The starting design was a 63-residue minibinder aimed at the acyl-coenzyme A thioesterase THEM4 from Bacteroidota, and the modelling could not say with any certainty how it sat on that target. All the structures and binding outcomes here were computed, and none came from an assay.

Target sequence, possibly one domain of the protein: MKKKIINPFNNLDNPCFGCSVRNDAGLKMEFWDNGEGLVTEWAPRPEFQGYVGVLHGGIQATLLDEIASWTVYVKAGTAGVTSSMEVRYLRPVYLSRGPLHIVSRLDKREEKLAVIHTGLYDARQQLCTEARVQYFLFPEHIAREKYFYPGKKAFYGKDLT

Starting binder: GEYRFPEGTIVRIDATFPPGYDPKSDDFTGVTFKIEFENVSPESIPFVKRKAFLLLALEYGLR

Structure prediction before any mutation:
């Protein structure tokens, strides 16, 4: 059973490339919590191709980093900045093989550090790209004061218990 | 390579290629990229803005 993650930043005047519905050029990602991590489905668009018929590798990495940052929000309970990212390109991501299925899990959580594992699957359920993303974590009070972090509960509807 | 940004953020990108990789290939199958971020100023740069720098750095390293 998965729960829809609410984007609490939609009321901010901040056209986030990865997740804002207000950015017409953006990725417009939405996320669900499946208990173990986050999952999302994303349809490749022609303006994001790299070479012929293939989703640009930079866009693939951005998708994986975005789901990882949201995993920090809702599983680590704060905000952070990416300190390192290791991306492995295992199979081409063809534009014709969408929608993509992107998953994450929180692998390690320490006071100032989170490690998120992410994977990107095509419509044939083949793992095409994976990443390990390391975050430097802010203390929650800093995230709230300086980075618009609204607290973990703001990302869930009233059905969260 | 190393990429410097106006606000002082440095992004380092290293690639590991599989044995026998053809440098003329358009196929990155088997390639691993490690990306490191230095001089990220968490107090002065909004989280969203740092994502934009990540995208820029990856575009220089991925074709």
């Amino acid at each position: 059973m998965k729960k829809k993650i609410i984007n609490p930043f939609n009321n901010l005047d901040n056209p986030c490339f990865g997740c804002s519905v207000r950015n017409d050029a953006g990725l417009k990602m939405e996320f669900w919590d499946n208990g173990e991590g986050l999952v999302t489905e994303w349809a490749p668009r022609p303006e994001f191709q790299g070479y012929v018929g293939v989703l640009h590798g930079g866009i693939q990495a951005t998708l994986l980093d975005e789901i990882a940052s949201w995993t920090v929000y809702v599983k680590a309970g704060t905000a952070g900045v990416t300190s390192s990212m290791e991306v492995r390109y295992l199979r081409p991501v063809y534009l014709s093989r969408g929608p993509l299925h992107i998953v994450s899990r929180l692998d390690k959580r320490e006071e100032k550090l989170a490690v998120i594992h992410t994977g990107l699957y095509d419509a044939r359920q083949q793992l095409c790209t994976e990443a390990r993303v390391q975050y430097f974590l802010f203390p929650e009070h800093i995230a709230r004061e300086k980075y618009f972090y609204p607290g973990k509960k703001a990302f869930y509807g009233k059905d969260l218990t | 390579g190393e990429y410097r940004f106006p606000e002082g953020t440095i992004v380092r990108i290293d690639a590991t290629f599989p044995p026998g990789y053809d440098p003329k290939s358009d196929d990155f199958t088997g390639v691993t990229f490690k990306i490191e971020f230095e001089n990220v100023s968490p107090e002065s740069i909004p989280f969203v803005k740092r994502k934009a720098f990540l995208l820029l750095a990856l575009e220089y390293g991925l074709r």

The first mutant combined T29N and K51V, and probably made no difference to predicted binding. One mutation swapped small polar side chains in a binder loop, and the other removed a positive charge from the helix. The binder had no reliable placement before or after, so neither could be tied to a contact.

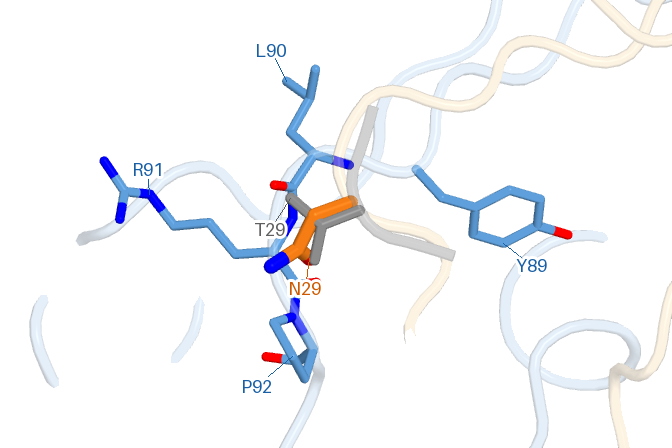
T29N near target Tyr89, Leu90, Arg91 and Pro92, with the old side chain in gray, the new one in orange and target residues in blue. Each close-up shows one of several predicted models, with close polar atoms joined by dashes; only those that persist from model to model count as bonds in the text.

Relative to the starting design, S44L with L62H gave a roughly equivalent predicted binder. The helix gained a hydrophobic side chain while the C-terminal loop traded one for a polar ring, and the docking stayed unresolved.

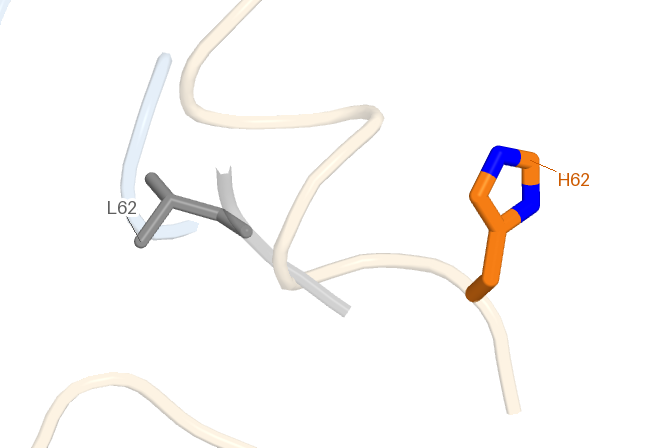
L62H, with the old binder laid onto the new pose and no target residue close enough to draw.

The F47L and L54D form was expected to grip the target about as tightly as the start. Both mutations were in the binder's helix, where they removed an aromatic ring and added a negative charge. No trustworthy interface appeared.

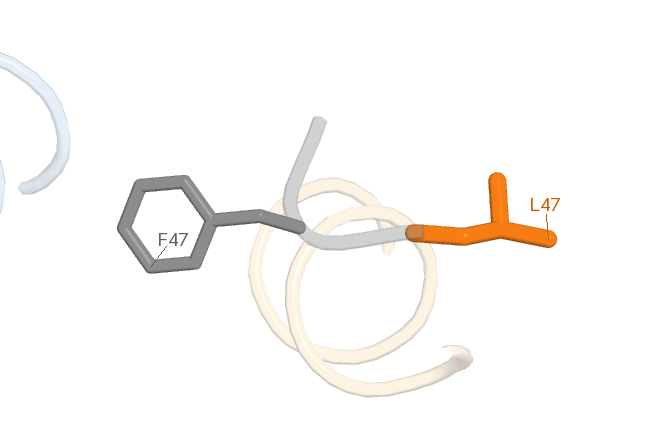
F47L, with the old binder superimposed on the new pose and no target residue near enough to show.

The predicted binding call for E43D plus L54E was no real change. The first shortened an acidic side chain in the loop before the helix, and the second put an acid in place of a helix leucine. The binder's position remained uncertain.

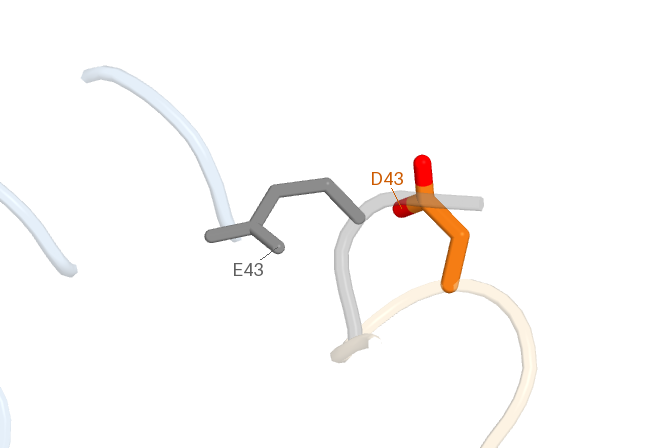
E43D, with the old binder overlaid on the new pose and no target residue within drawing range.

Introducing F37L and V48T was predicted to leave binding much as it was. Position 37, on the binder's third strand, stayed hydrophobic but lost its ring, while helix position 48 gained a hydroxyl. With neither version convincingly docked, the tie said little about what these positions preferred.

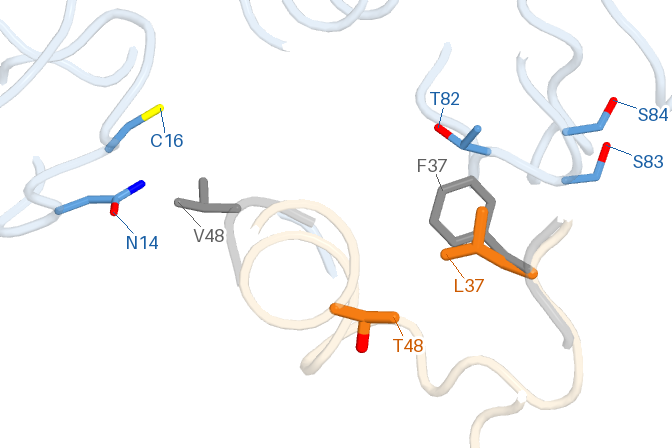
F37L and V48T, with target Asn14, Cys16, Thr82, Ser83 and Ser84.

With L54E alone, the modelled complex formed about as readily as before. This mutant could be placed on the target, but the binder's Glu54 made no consistent contact there, so the new charge had no evident partner.

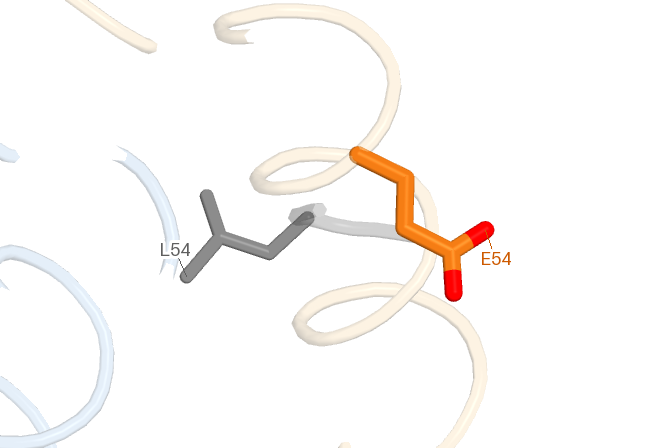
L54E, with the old binder laid onto the new pose and no target residue close enough to draw.

I45R had little effect on computed binding. It replaced a branched hydrophobic residue early in the binder's helix with a long, positively charged one. The placement was too doubtful to assign the arginine any interaction.

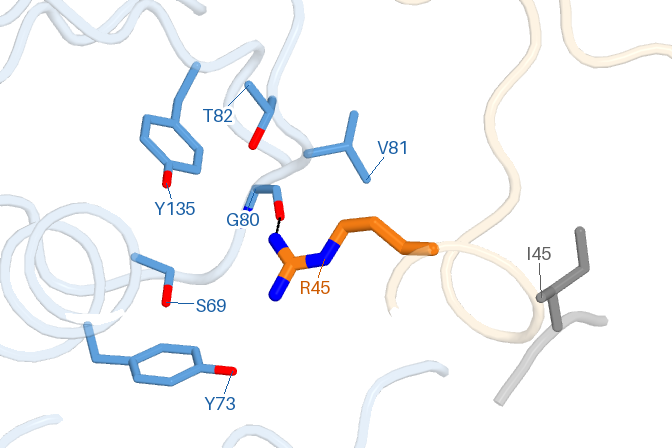
I45R, with the old binder overlaid on the new pose, near target Ser69, Tyr73, Gly80, Val81, Thr82 and Tyr135.

Compared with the start, F37Y made an essentially equal binder in the prediction. It did produce a readable interface, where the binder's Tyr37 rested against target Thr82 and Ser83 and formed a backbone-to-backbone hydrogen bond with Ser83. That suggested pairing between a binder strand and a target strand, a kind of bond that does not need the added hydroxyl.

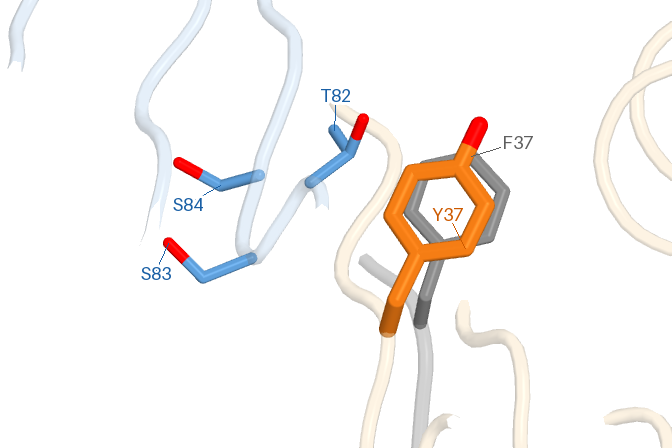
F37Y beside target Thr82, Ser83 and Ser84.

The mutant carrying I35N and L58V was predicted to hold the target less tightly than the start. Neither design had a dependable pose, so contacts could not explain the drop. Asparagine is polar and generally a poorer strand former than isoleucine, and valine suits a helix less well than leucine, so either mutation could have unsettled the binder.

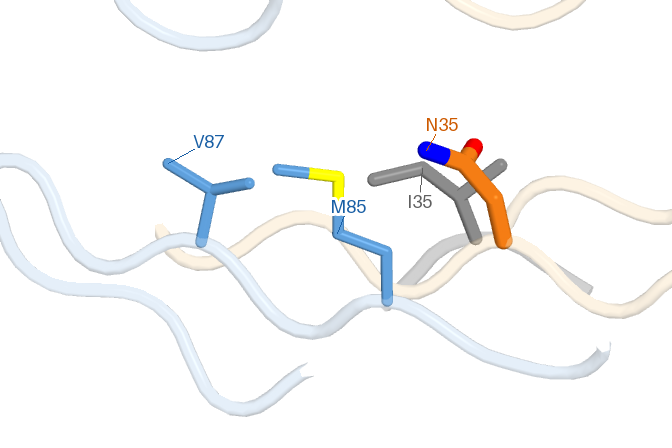
I35N next to target Met85 and Val87.

For F37Y together with E43D, the computed verdict was no appreciable change. The binder's Tyr37 again lay against target Thr82 and Ser83, with the same backbone bond to Ser83, while its Asp43 found no lasting partner. The strand contact had recurred, again without an advantage over the start.

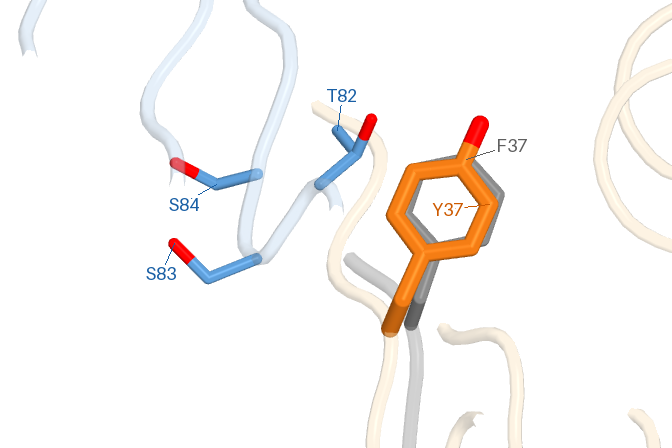
F37Y in the mutant that also carried E43D, with target Thr82, Ser83 and Ser84.

Making K34E and R63V was expected to leave binding about level. These reversed a charge on the binder's third strand and removed a positive side chain from its C-terminus. Despite the sizeable shift in net charge, the binding mode remained undefined.

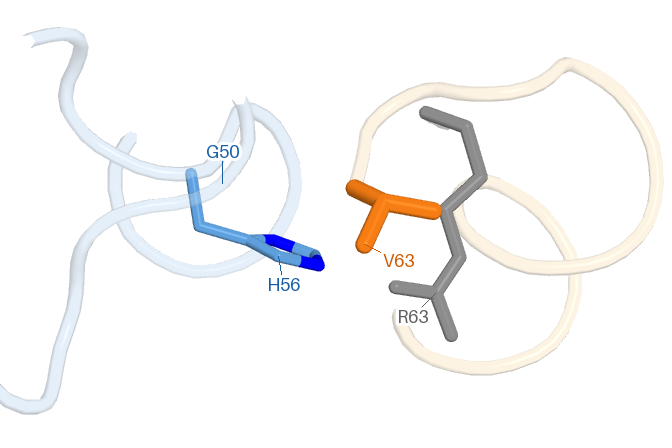
R63V near target Gly50 and His56.

After I45G and V48M, the complex was predicted to form about as easily as the original. The binder's helix lost a side chain at 45 and gained a longer, flexible one at 48. The mutant could be positioned, but neither residue kept in touch with the target.

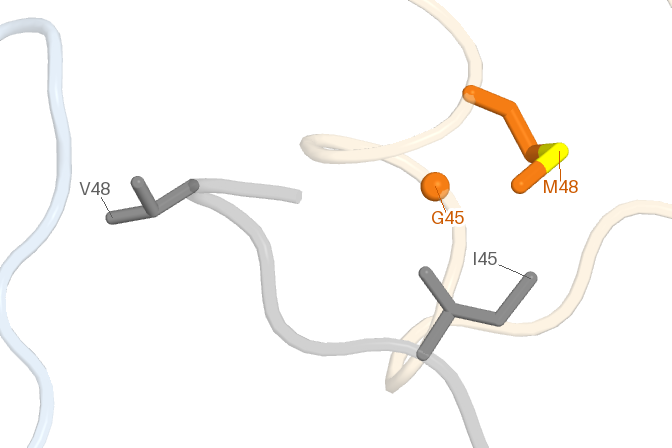
I45G and V48M, with the old binder superimposed on the new pose and no target residue near enough to show.

S44Y with R63W made no real difference to modelled binding. Large aromatic side chains can bury a lot of surface when they have somewhere to sit, but adding them to the binder's helix and C-terminus yielded no credible docking.

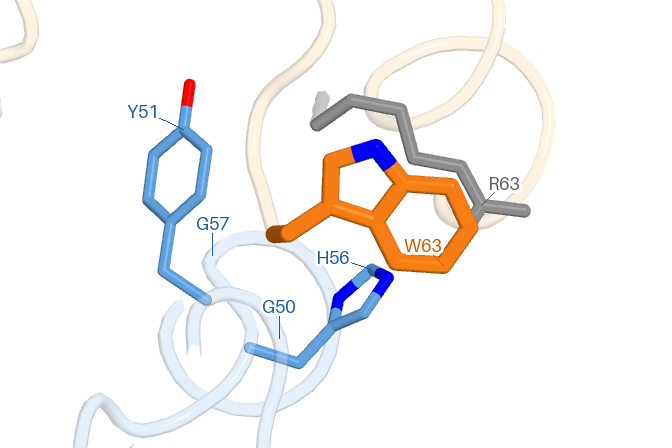
R63W with target Gly50, Tyr51, His56 and Gly57.

Against the starting design, L58V alone gave a comparable predicted binder. The binder's Val58, in the helix, had no persistent target contact. Since it was tolerated by itself, the earlier loss with I35N and L58V more likely came from Asn35 or from the combination.

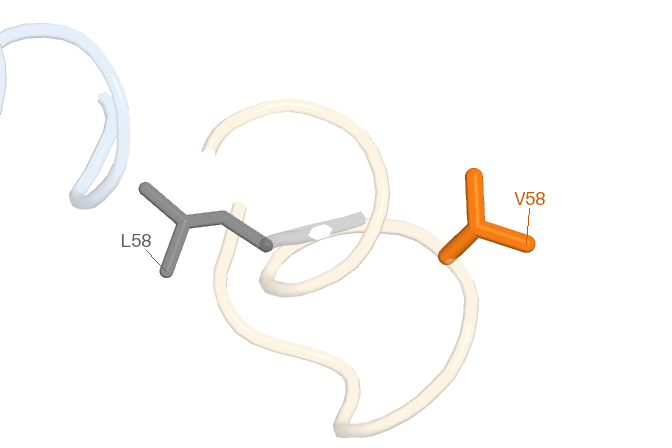
L58V, with the old binder laid onto the new pose and no target residue close enough to draw.

The D27P form was predicted to grip the target more tightly, and it became the best design so far. The binder now had a defined pose, although Pro27 itself made no regular contact with the target, so direct packing did not explain the gain. Proline restricts the backbone, and it may have helped by shaping the loop that leads into the third strand, or by removing the aspartate's charge. Elsewhere, the binder's Ile35 and Phe37 made backbone hydrogen bonds with target Met85 and Ser83.

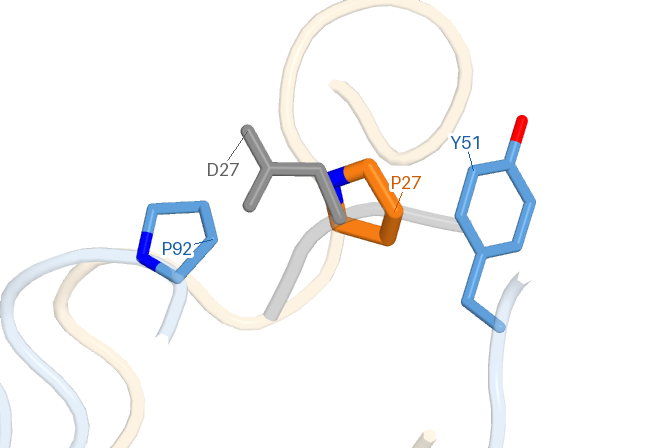
D27P near target Tyr51 and Pro92.

The predicted call for F37G and L56N, made on the D27P design, was a large loss. The binder's Phe37 had sat against target Thr82 and Ser83 while bonding to the Ser83 backbone, and its helix residue Leu56 had only grazed target Tyr89. With both replaced, the defined pose disappeared. Glycine offers no side chain for packing and makes a strand more flexible, which made it a plausible cause, but a polar Asn56 could also have disturbed the fold. The two were not tested separately.

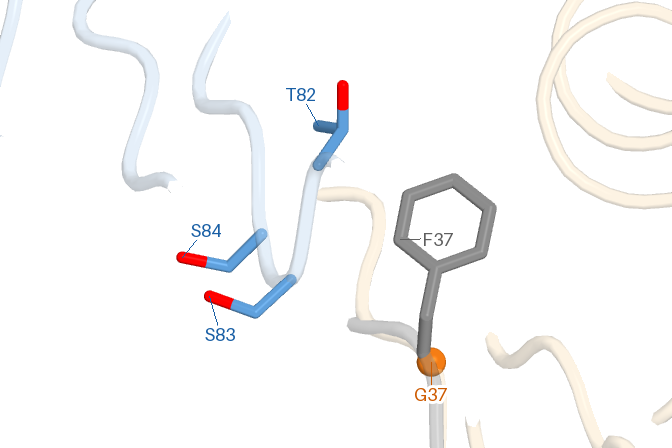
F37G beside target Thr82, Ser83 and Ser84.

Introducing I35F and L54E into the D27P design was predicted to raise binding, and both were carried into the best design so far. The binder's Ile35 had contributed only a backbone hydrogen bond with target Met85. Phe35 kept that bond and also pressed against the methionine, whose flexible, sulfur-containing side chain is a good partner for an aromatic ring. Binder position 54 stayed off the interface as either leucine or glutamate, and a backbone bond between binder Arg63 and target Tyr51 was lost.

The new packing made Phe35 the likelier contributor, especially as L54E had been neutral on the starting design. Still, neither mutation was tried alone alongside Pro27.

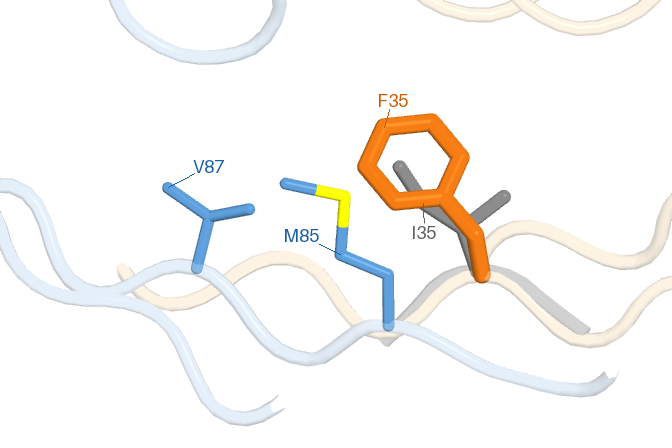
I35F with target Met85 and Val87.

Upon adding K34P and F53E to the best design so far, the modelled complex formed far less readily. The binder's Lys34 had just brushed target Met85 and Glu86, whereas its Phe53 had reached from the helix to target Gly58, Ala61, Thr62, Asp65 and Met85. The mutant could no longer be docked reliably.

Either mutation could account for that. Proline lacks a backbone NH and tends to distort a strand, here right beside a residue that paired with the target. Glutamate at 53 replaced a well-packed ring with a negative charge, at a site that included the target's own acidic Asp65.

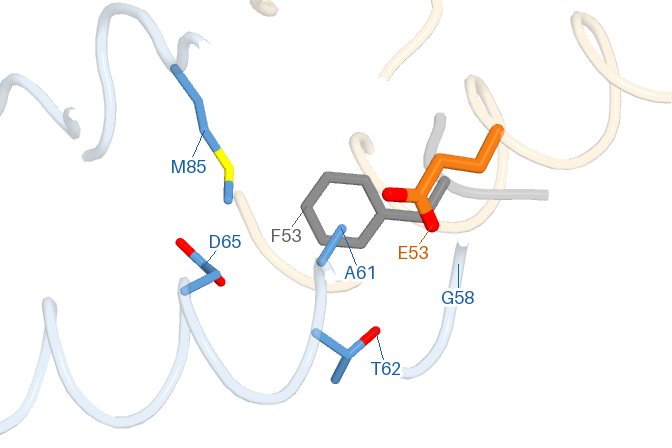
F53E, with the mutant laid onto the earlier design's pose, near target Gly58, Ala61, Thr62, Asp65 and Met85.

T32I with I45L was predicted to improve binding by a wide margin over the best design so far, and both were kept. On the binder's strand, Ile32 lay against target Glu86 and Arg88 just as Thr32 had. Isoleucine preserves threonine's strand-friendly branching and may have covered the nonpolar stems of those charged side chains better. In the helix, Ile45 had made only glancing contact with target Thr82, while Leu45 settled against both Val81 and Thr82, perhaps because its shape fitted better.

The interface also shifted elsewhere. Binder Phe28 gained contacts with target Val54, Gly57 and Tyr89, and binder Leu62 lost its contact with Gly57. The gain belonged to the pair, since neither mutation was tested alone.

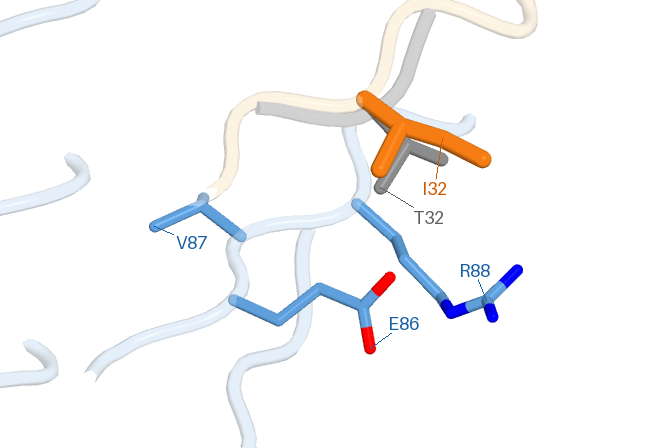
T32I with target Glu86, Val87 and Arg88.

The best design overall carried D27P, T32I, I35F, I45L and L54E. It was predicted to bind far better than the start, with a confidently modelled interface.

Final binder: GEYRFPEGTIVRIDATFPPGYDPKSDPFTGVIFKFEFENVSPESLPFVKRKAFELLALEYGLR

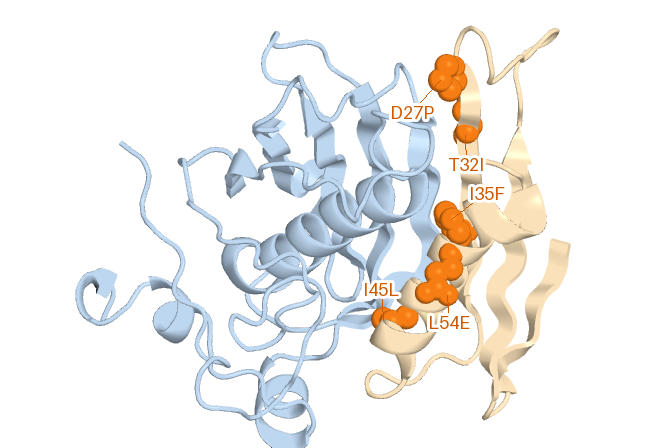
The whole final complex, with the target in pale blue, the binder in pale orange and the side chains that differed from the start as orange spheres.

Taken together, the predictions favored a binder that laid a strand along the target's strand. In the final model, binder Gly30 and Val31 made backbone hydrogen bonds with target Tyr89, Phe33 with Val87, Phe35 with Met85, and Phe37 with Ser83. The preferred side chains here were hydrophobic and suited to a strand, with aromatics at 33, 35 and 37 and isoleucine at 32 across from target Glu86 and Arg88.

The binder's helix supported that strand with a leucine at 45 against target Val81 and Thr82, and a phenylalanine at 53 against the target helix and Met85. Binder Lys49 supplied a positive charge, forming a salt bridge with target Asp65 and a hydrogen bond to Thr82. In the loop, the models favored proline at 27, which ended up against target Tyr51 and Pro92, next to Phe28 spanning the patch around Tyr51, Val54 and Tyr89. The roles of the unchanged residues rested mainly on modelled contacts, since few alternatives were tried.

The predictions argued against proline, glycine or asparagine at binder positions 34, 37 and 35 respectively, an acid at 53, and possibly a polar residue at 56, though each of those warnings came from a double mutant. Apart from D27P, adding bulk or changing charge on a binder with no settled pose brought no predicted benefit.